# Tuning a nanobody against HPr

The target is the phosphocarrier protein HPr from Fusibacter.

Target sequence: MEKNLILTAEAGFHARPASIFAKKAMEYSGDVTITFEGKEINGKSVMSILTLGAVCDSAITIKVVGEEEALMMDQLVEIVETMK

Starting nanobody, numbered sequentially rather than by an antibody scheme: QVQLQESGGGLVQAGSSLRLACAATGSIGFIYVMGWYRQAPGKQRGMVAIIDSIRDTIYADSVKGRFTISRDNAKNTVYLQMNSLKPEDTATYYCHALVRPGPRSRGPVGQYWGQGTQVTVSS

A model of the two together, with the target as the first chain:
Amino acid sequence: MEKNLILTAEAGFHARPASIFAKKAMEYSGDVTITFEGKEINGKSVMSILTLGAVCDSAITIKVVGEEEALMMDQLVEIVETMK
Amino acid sequence: QVQLQESGGGLVQAGSSLRLACAATGSIGFIYVMGWYRQAPGKQRGMVAIIDSIRDTIYADSVKGRFTISRDNAKNTVYLQMNSLKPEDTATYYCHALVRPGPRSRGPVGQYWGQGTQVTVSS
Repeated sequence: MEKNLILTAEAGFHARPASIFAKKAMEYSGDVTITFEGKEINGKSVMSILTLGAVCDSAITIKVVGEEEALMMDQLVEIVETMK
Repeated sequence: QVQLQESGGGLVQAGSSLRLACAATGSIGFIYVMGWYRQAPGKQRGMVAIIDSIRDTIYADSVKGRFTISRDNAKNTVYLQMNSLKPEDTATYYCHALVRPGPRSRGPVGQYWGQGTQVTVSS
């Protein structure tokens, strides 16, 4: 499943939220990917997330594929929506 | 056109400390993230520590409490203080930087690696 989000954190997808996101995604046995401006990266890798260059107001797409993907998506969306 | 120059590696006994430094030079722009990665023979390169422009830090679990990353933005330099070194810390340590044209610039982040500095910890 896929979900489109707008980043609202002033520093964008910076190191702290990237670490929280990647750590949560690492708990998942299936696939987690993020797409921004045509670049698709592994959502389980902090370095890959940081290379997106996604700043405040960036539109990103999260893709989750696997068992209980809706539950994982809800958890990842909460991280993005509550990041500062 | 950014060059990263590591220093401070060496051969030490277990329990010792080392401090690595990595200086960025050239047409630097805005250094968004700096960090240290390491690679032992036969293993993939792994993150050790990173520090971003607002000084948030991330550490690999294996080094938490023993290693400290810091940065001096005036010198465009990142440091890794490595305490209580173990034989398992033996690796080539690589400096890494992510660079933007400015702090709010959109688009692709420039990615740069140093040549590596060897750290060898004997028992």

All structures and outcomes described here come from computational prediction, not from experiment.

## Step 1: Arg100Lys

Arg100, in the binder's CDR3, grazes target Gly53, Ala54 and Val55. Replacing it with lysine is predicted to be tolerated, with no clear gain, so the starting design remains the reference. Lys100 brushes target Gly53 and Val55, while binder Tyr32 stops packing against target Leu50. Such light contact probably accommodates either long, positive side chain.

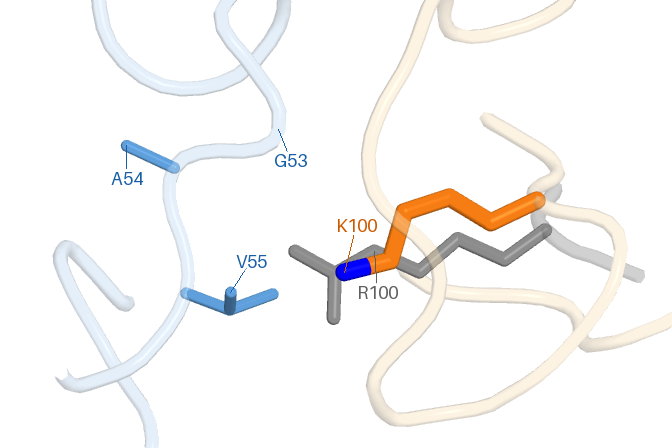
Arg100Lys beside target Gly53, Ala54 and Val55, with the old side chain gray, the new one orange and the target's residues blue. Each close-up shows one of several predicted models, with close polar atoms joined by dashes; a bond that most other predictions lack is treated as absent in the text.

## Step 2: Ile58Asn, Arg106His, Gly107Arg

Binder Ile58 in CDR2 rests against target Ala15 and Ser19. In CDR3, Arg106 lies on target Val55 and Gly107 skims target Glu37. The trio is expected to reduce affinity sharply and is discarded. No reliable binding pose emerges. Making Ile58 polar could spoil its packing, but the CDR3 mutations may matter as much.

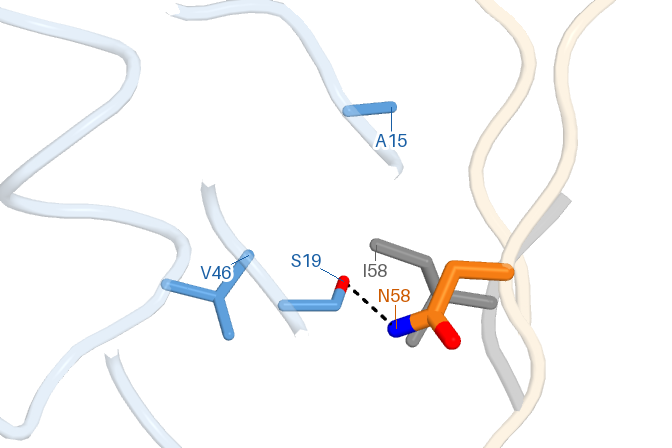
Ile58Asn near target Ala15, Ser19 and Val46.

## Step 3: Tyr32Phe, Arg100Lys, Gly107Ala

Binder Tyr32 in CDR1 hydrogen-bonds to the backbone of target Phe13 and packs against target Leu50. Arg100 and Gly107 have only the light contacts described above. This combination is predicted to be advantageous and becomes the reference.

Phe32, lacking the hydroxyl, now sits against target Gly53, and Lys100 hydrogen-bonds to that glycine's backbone. Ala107 has no steady partner. Since Arg100Lys alone was neutral, the gain probably needs at least one of the other mutations.

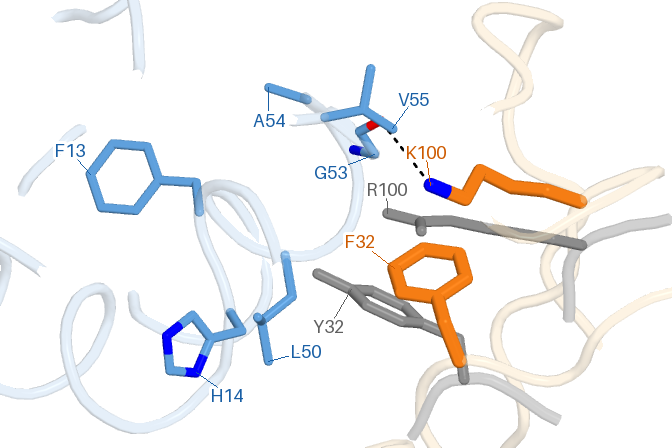
Tyr32Phe and Arg100Lys with target Phe13, Leu50, Gly53 and Val55.

## Step 4: Lys100Arg, Val109Ala

Binder Lys100 bonds to the backbone of target Gly53, and Val109, also in CDR3, packs against target Thr51. The pair is predicted to be severely damaging, and the reference stands. The model cannot place the variant with confidence. Arginine served at position 100 in the starting design, so suspicion leans toward the smaller side chain at 109.

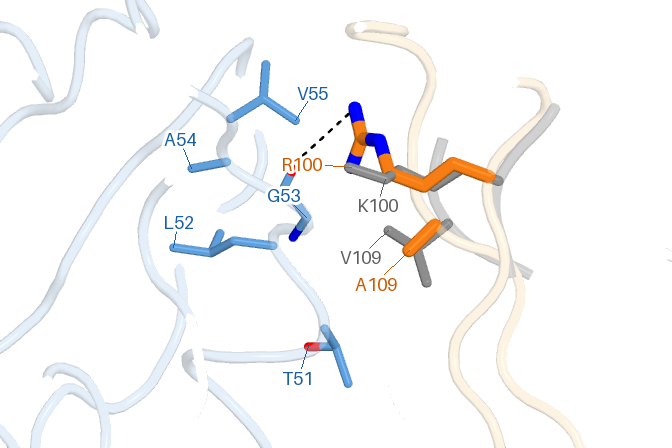
Lys100Arg and Val109Ala near target Thr51, Leu52 and Gly53.

## Step 5: Phe32Tyr, Ile54Tyr, Leu98Val

Binder Phe32 lies against target Gly53, Ile54 in CDR2 against target Ala11 and His14, and Leu98 in CDR3 against target Leu50 and Thr51. A large drop in affinity is expected, so none of the mutations is kept. The pose becomes uncertain. Tyr32 was workable before, which points tentatively to extra bulk at 54 or shorter reach at 98.

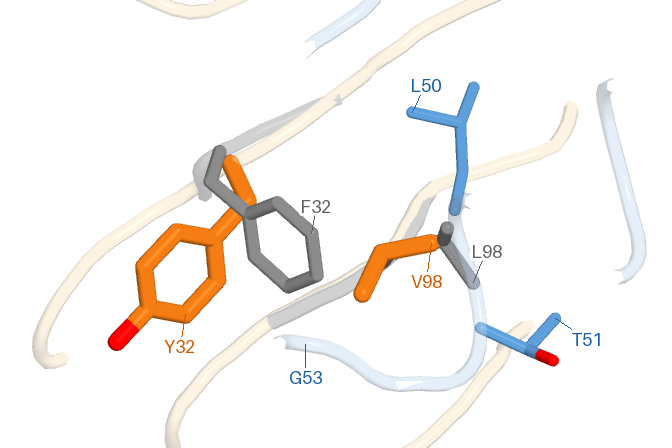
Phe32Tyr and Leu98Val overlaid beside target Leu50, Thr51 and Gly53.

## Step 6: Leu98Tyr

Here only binder Leu98 changes, at its contact with the helical target residues Leu50 and Thr51. Tyrosine is predicted to be highly damaging, and leucine stays. No dependable pose remains, perhaps because a large, rigid ring cannot fit a space that suits leucine.

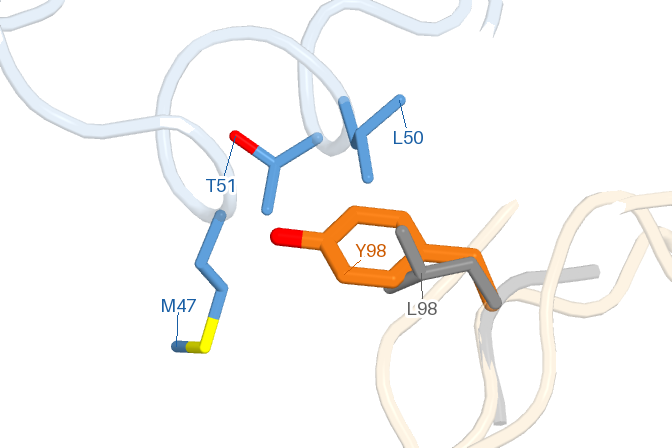
Leu98Tyr overlaid beside target Met47, Leu50 and Thr51.

## Step 7: His96Tyr, Leu98Asn

Binder His96 in CDR3 leans on target Met47, next to Leu98 on target Leu50 and Thr51. These mutations are expected to reduce affinity greatly and are set aside. The docking is again unresolved. Asparagine is near leucine's size but polar, a likely mismatch for this greasy patch, though Tyr96 might also crowd it.

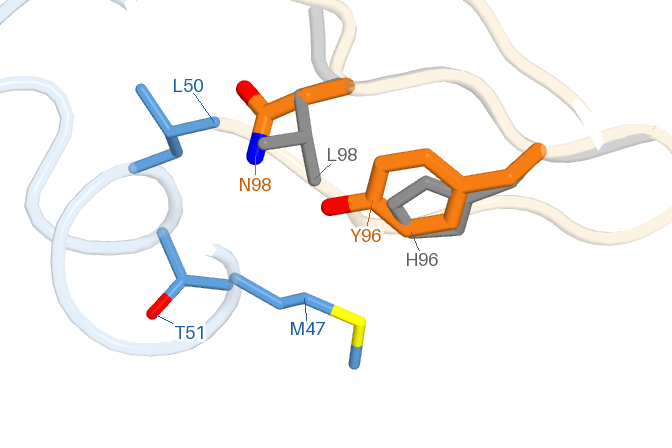
His96Tyr and Leu98Asn overlaid near target Met47, Leu50 and Thr51.

## Step 8: Ser105Asn, Val109Tyr

In the binder's CDR3, Ser105 brushes target Gly53 and Val55, while Val109 rests on target Thr51. The prediction is strongly damaging, leaving the reference unchanged. No convincing complex forms in the model. Together with step 4, this suggests that position 109 is sensitive to size, although both variants carry a second mutation.

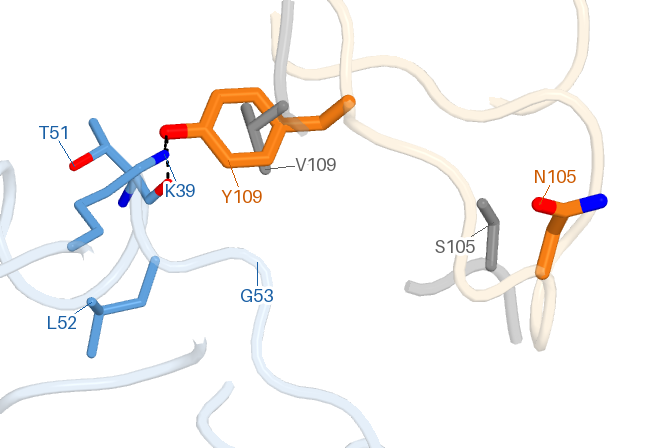
Ser105Asn and Val109Tyr near target Lys39, Thr51, Leu52 and Gly53.

## Step 9: Val33Gln

Binder Val33 in CDR1 packs against target Leu50. Glutamine is expected to reduce affinity steeply and is not adopted. The variant has no trustworthy pose. A longer, polar side chain may fit poorly beside the leucine, or may disturb the binder's own loops.

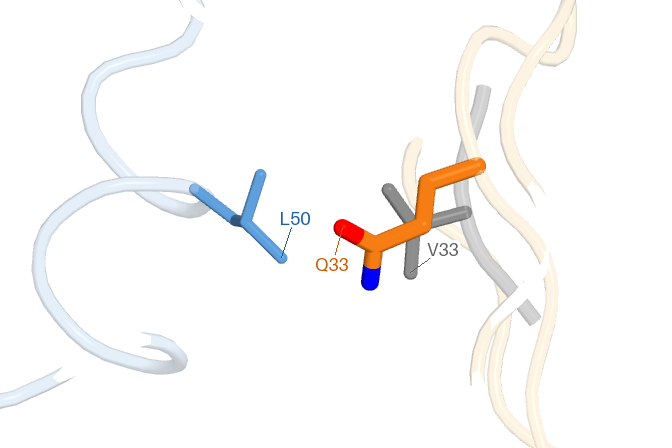
Val33Gln next to target Leu50.

## Step 10: Ile54Asp, Ile58Val, Pro103Leu

Binder Ile54 covers target Ala11 and His14, Ile58 meets target Ala15 and Ser19, and Pro103 in CDR3 grazes target Val55. The set is predicted to be damaging, and the reference is retained.

Asp54 only skims target Ala11, whereas Val58 keeps both partners and Leu103 brushes target Glu10, Ala11 and Val55. Binder Asp61 gains a salt bridge to target Lys23. Lost hydrophobic packing at 54 plausibly outweighs it, though no variant isolates that effect.

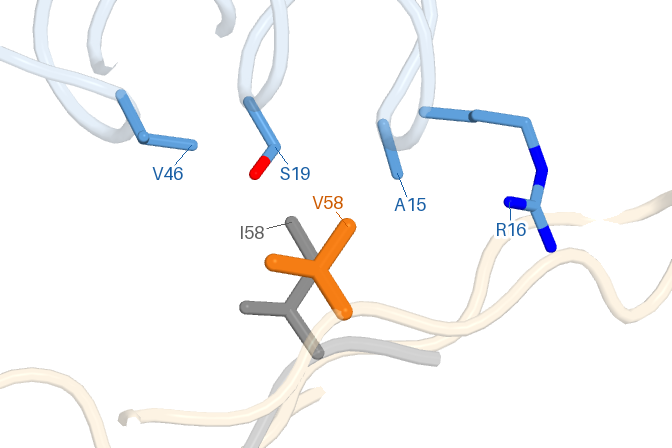
Ile58Val with target Ala15, Arg16, Ser19 and Val46.

## Step 11: Asp56His, Val109Tyr

Binder Asp56 in CDR2 hydrogen-bonds to target His14, and Val109 sits on target Thr51. Together, the mutations are expected to reduce affinity drastically and are dropped. The model settles on no clear pose. Val109Tyr is shared with step 8, making its bulk the likelier culprit.

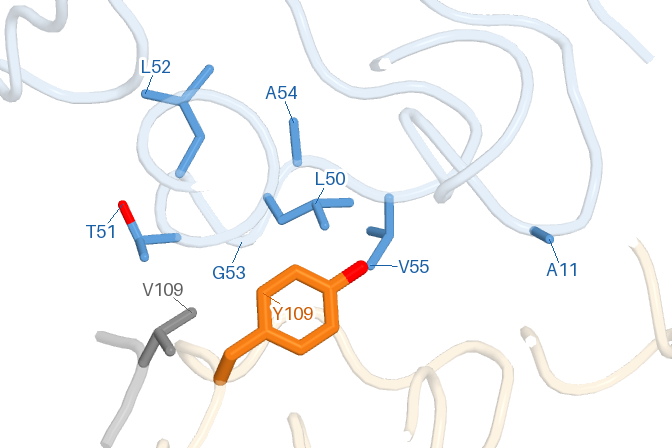
Val109Tyr among target Leu50, Thr51, Leu52 and Gly53.

## Step 12: Arg106Lys

Binder Arg106 lies along target Val55 and hydrogen-bonds to the backbone of target Asp57. Lysine is predicted to be tolerated, essentially a tie, so arginine stays. Lys106 preserves both interactions and adds packing on target Phe36, while binder Trp113 loses its contact with target Met47. Either long side chain ending in a hydrogen-bond donor seems adequate.

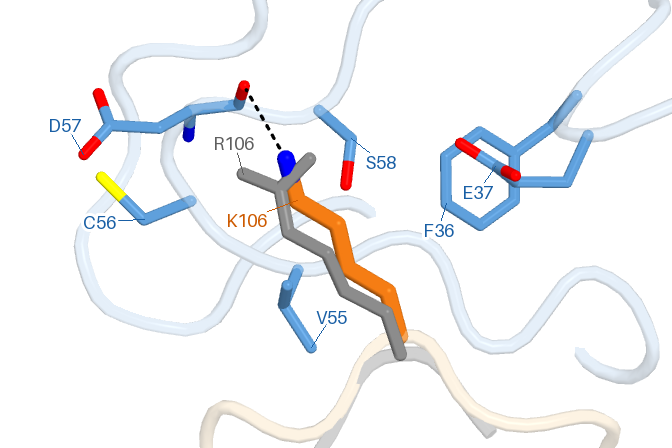
Arg106Lys with target Phe36, Val55 and Asp57.

## Step 13: Phe32Val, Asp56Gly

Binder Phe32 packs against target Gly53, and Asp56 bonds to target His14. Shrinking both is expected to enhance affinity, and this variant becomes the reference.

The pose shifts. Val32 meets target Gly53 and Val55, while Gly56 just brushes target Ala15. Binder Ile58 gains target Val46 and Leu50, and the binder's framework Met47 meets the target's own Met47. Binder Val33, Tyr37 and Asp52 lose their packing on target Leu50, Met47 and Ala15, respectively. Smaller side chains may let the binder settle differently, but neither mutation can be credited alone.

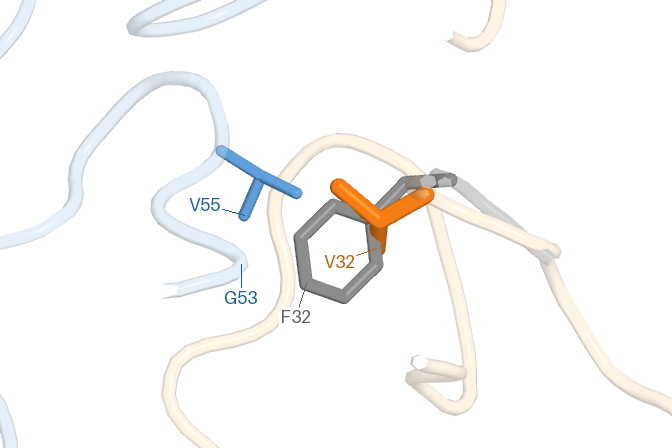
Phe32Val beside target Gly53 and Val55, with the two designs superimposed.

## Step 14: Ile50Met

Binder Ile50 in CDR2 makes only glancing contact with target Met47, Leu50 and Thr51. Methionine is predicted to be highly advantageous and enters the reference. Met50 packs against target Met47 and Leu50, and binder Ile58 trades target Ala15 for target Met47. The longer, flexible side chain probably reaches hydrophobic surface that branched isoleucine could not.

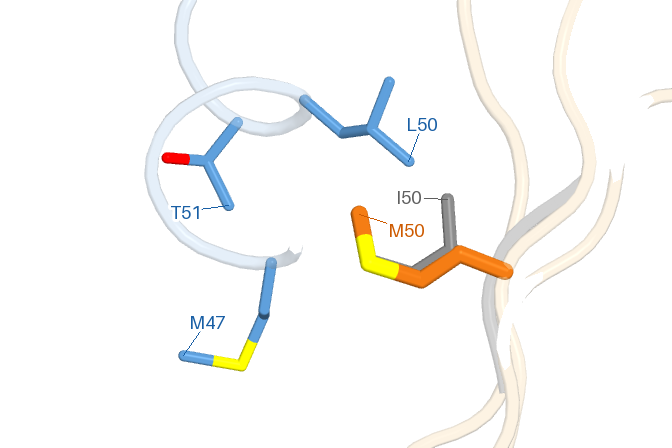
Ile50Met with target Met47, Leu50 and Thr51.

## Step 15: Asp52Glu, Val109Asn

Binder Asp52 in CDR2 packs against target His14 and hydrogen-bonds to the backbone of target Ala15. Val109 now bonds through its backbone to target Glu37. This pair is predicted to be very damaging and is not kept. No credible pose results. Glutamate may overshoot a bond suited to aspartate's length, or asparagine may reshape CDR3.

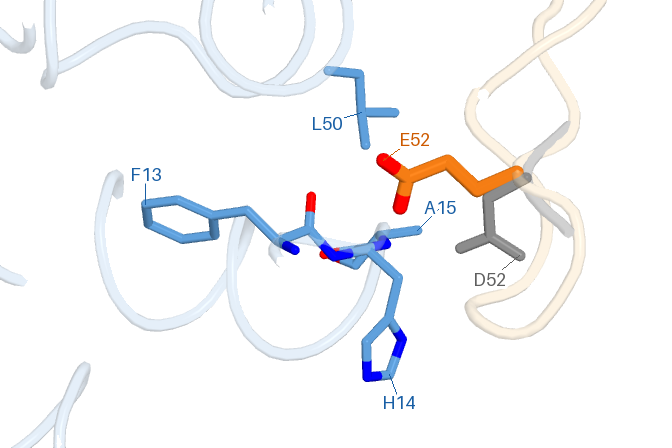
Asp52Glu overlaid near target Phe13, His14, Ala15 and Leu50.

## Step 16: Gly102Lys, Ser105Arg

Binder Gly102 and Ser105, both in CDR3, lightly touch target Val55. Affinity is expected to fall substantially, so the reference holds. Neither new side chain finds a steady partner. Binder Arg104 also loses its packing on target Cys56, and Arg106 its bond to the backbone of target Asp57. Losing glycine's flexibility or crowding a positive loop with more charge may distort it.

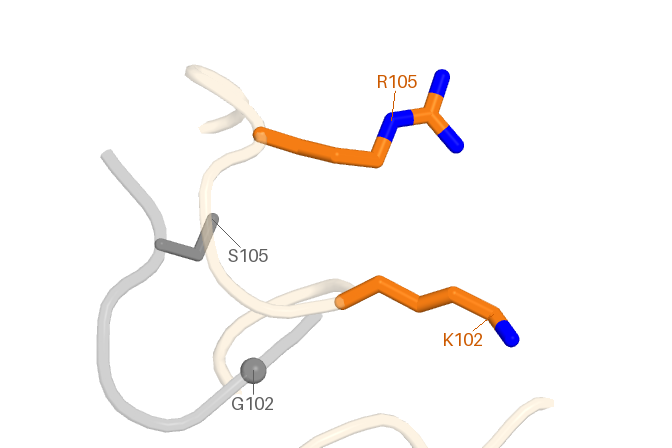
Gly102Lys and Ser105Arg, with no target residue close enough to be drawn.

## The resulting design

The best design comes from step 14 and carries Tyr32Val, Ile50Met, Asp56Gly, Arg100Lys and Gly107Ala. Its interface is modelled with confidence, and it is predicted to bind far better than the starting nanobody.

Final sequence: QVQLQESGGGLVQAGSSLRLACAATGSIGFIVVMGWYRQAPGKQRGMVAMIDSIRGTIYADSVKGRFTISRDNAKNTVYLQMNSLKPEDTATYYCHALVKPGPRSRAPVGQYWGQGTQVTVSS

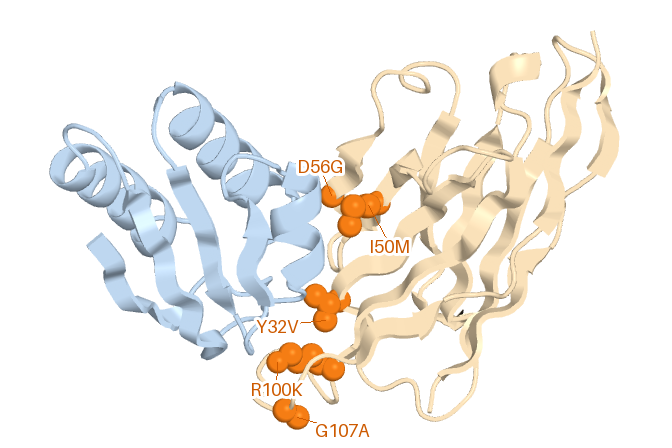
The whole final complex, with the target pale blue, the binder pale orange and side chains that differ from the start as orange spheres.

## What this target wants from a binder

The predictions favor well-fitted nonpolar side chains over the target's helical patch of Val46, Met47, Leu50 and Thr51. Binder Met47, Met50, Ile58 and Leu98 cover it, with methionine at 50 giving the clearest gain from one mutation. Nearby, binder Phe30 and Val32 pack against target Val55.

Around target Ala11, His14 and Ala15, the models favor hydrophobic Ile54 and a short hydrogen-bonding Asp52 in the binder, while position 56 needs no side chain. The target's acidic residues suit long, positive CDR3 side chains: Lys100 pairs with target Glu37, and Arg104 with target Glu10 and Asp57. Either arginine or lysine at binder position 106 can reach the backbone of target Asp57.

The predictions argue against tyrosine at binder position 98, glutamine at 33, and adding positive charges at 102 and 105 together. Val109 is also best left alone, since every variant replacing it fared much worse, though always alongside another mutation.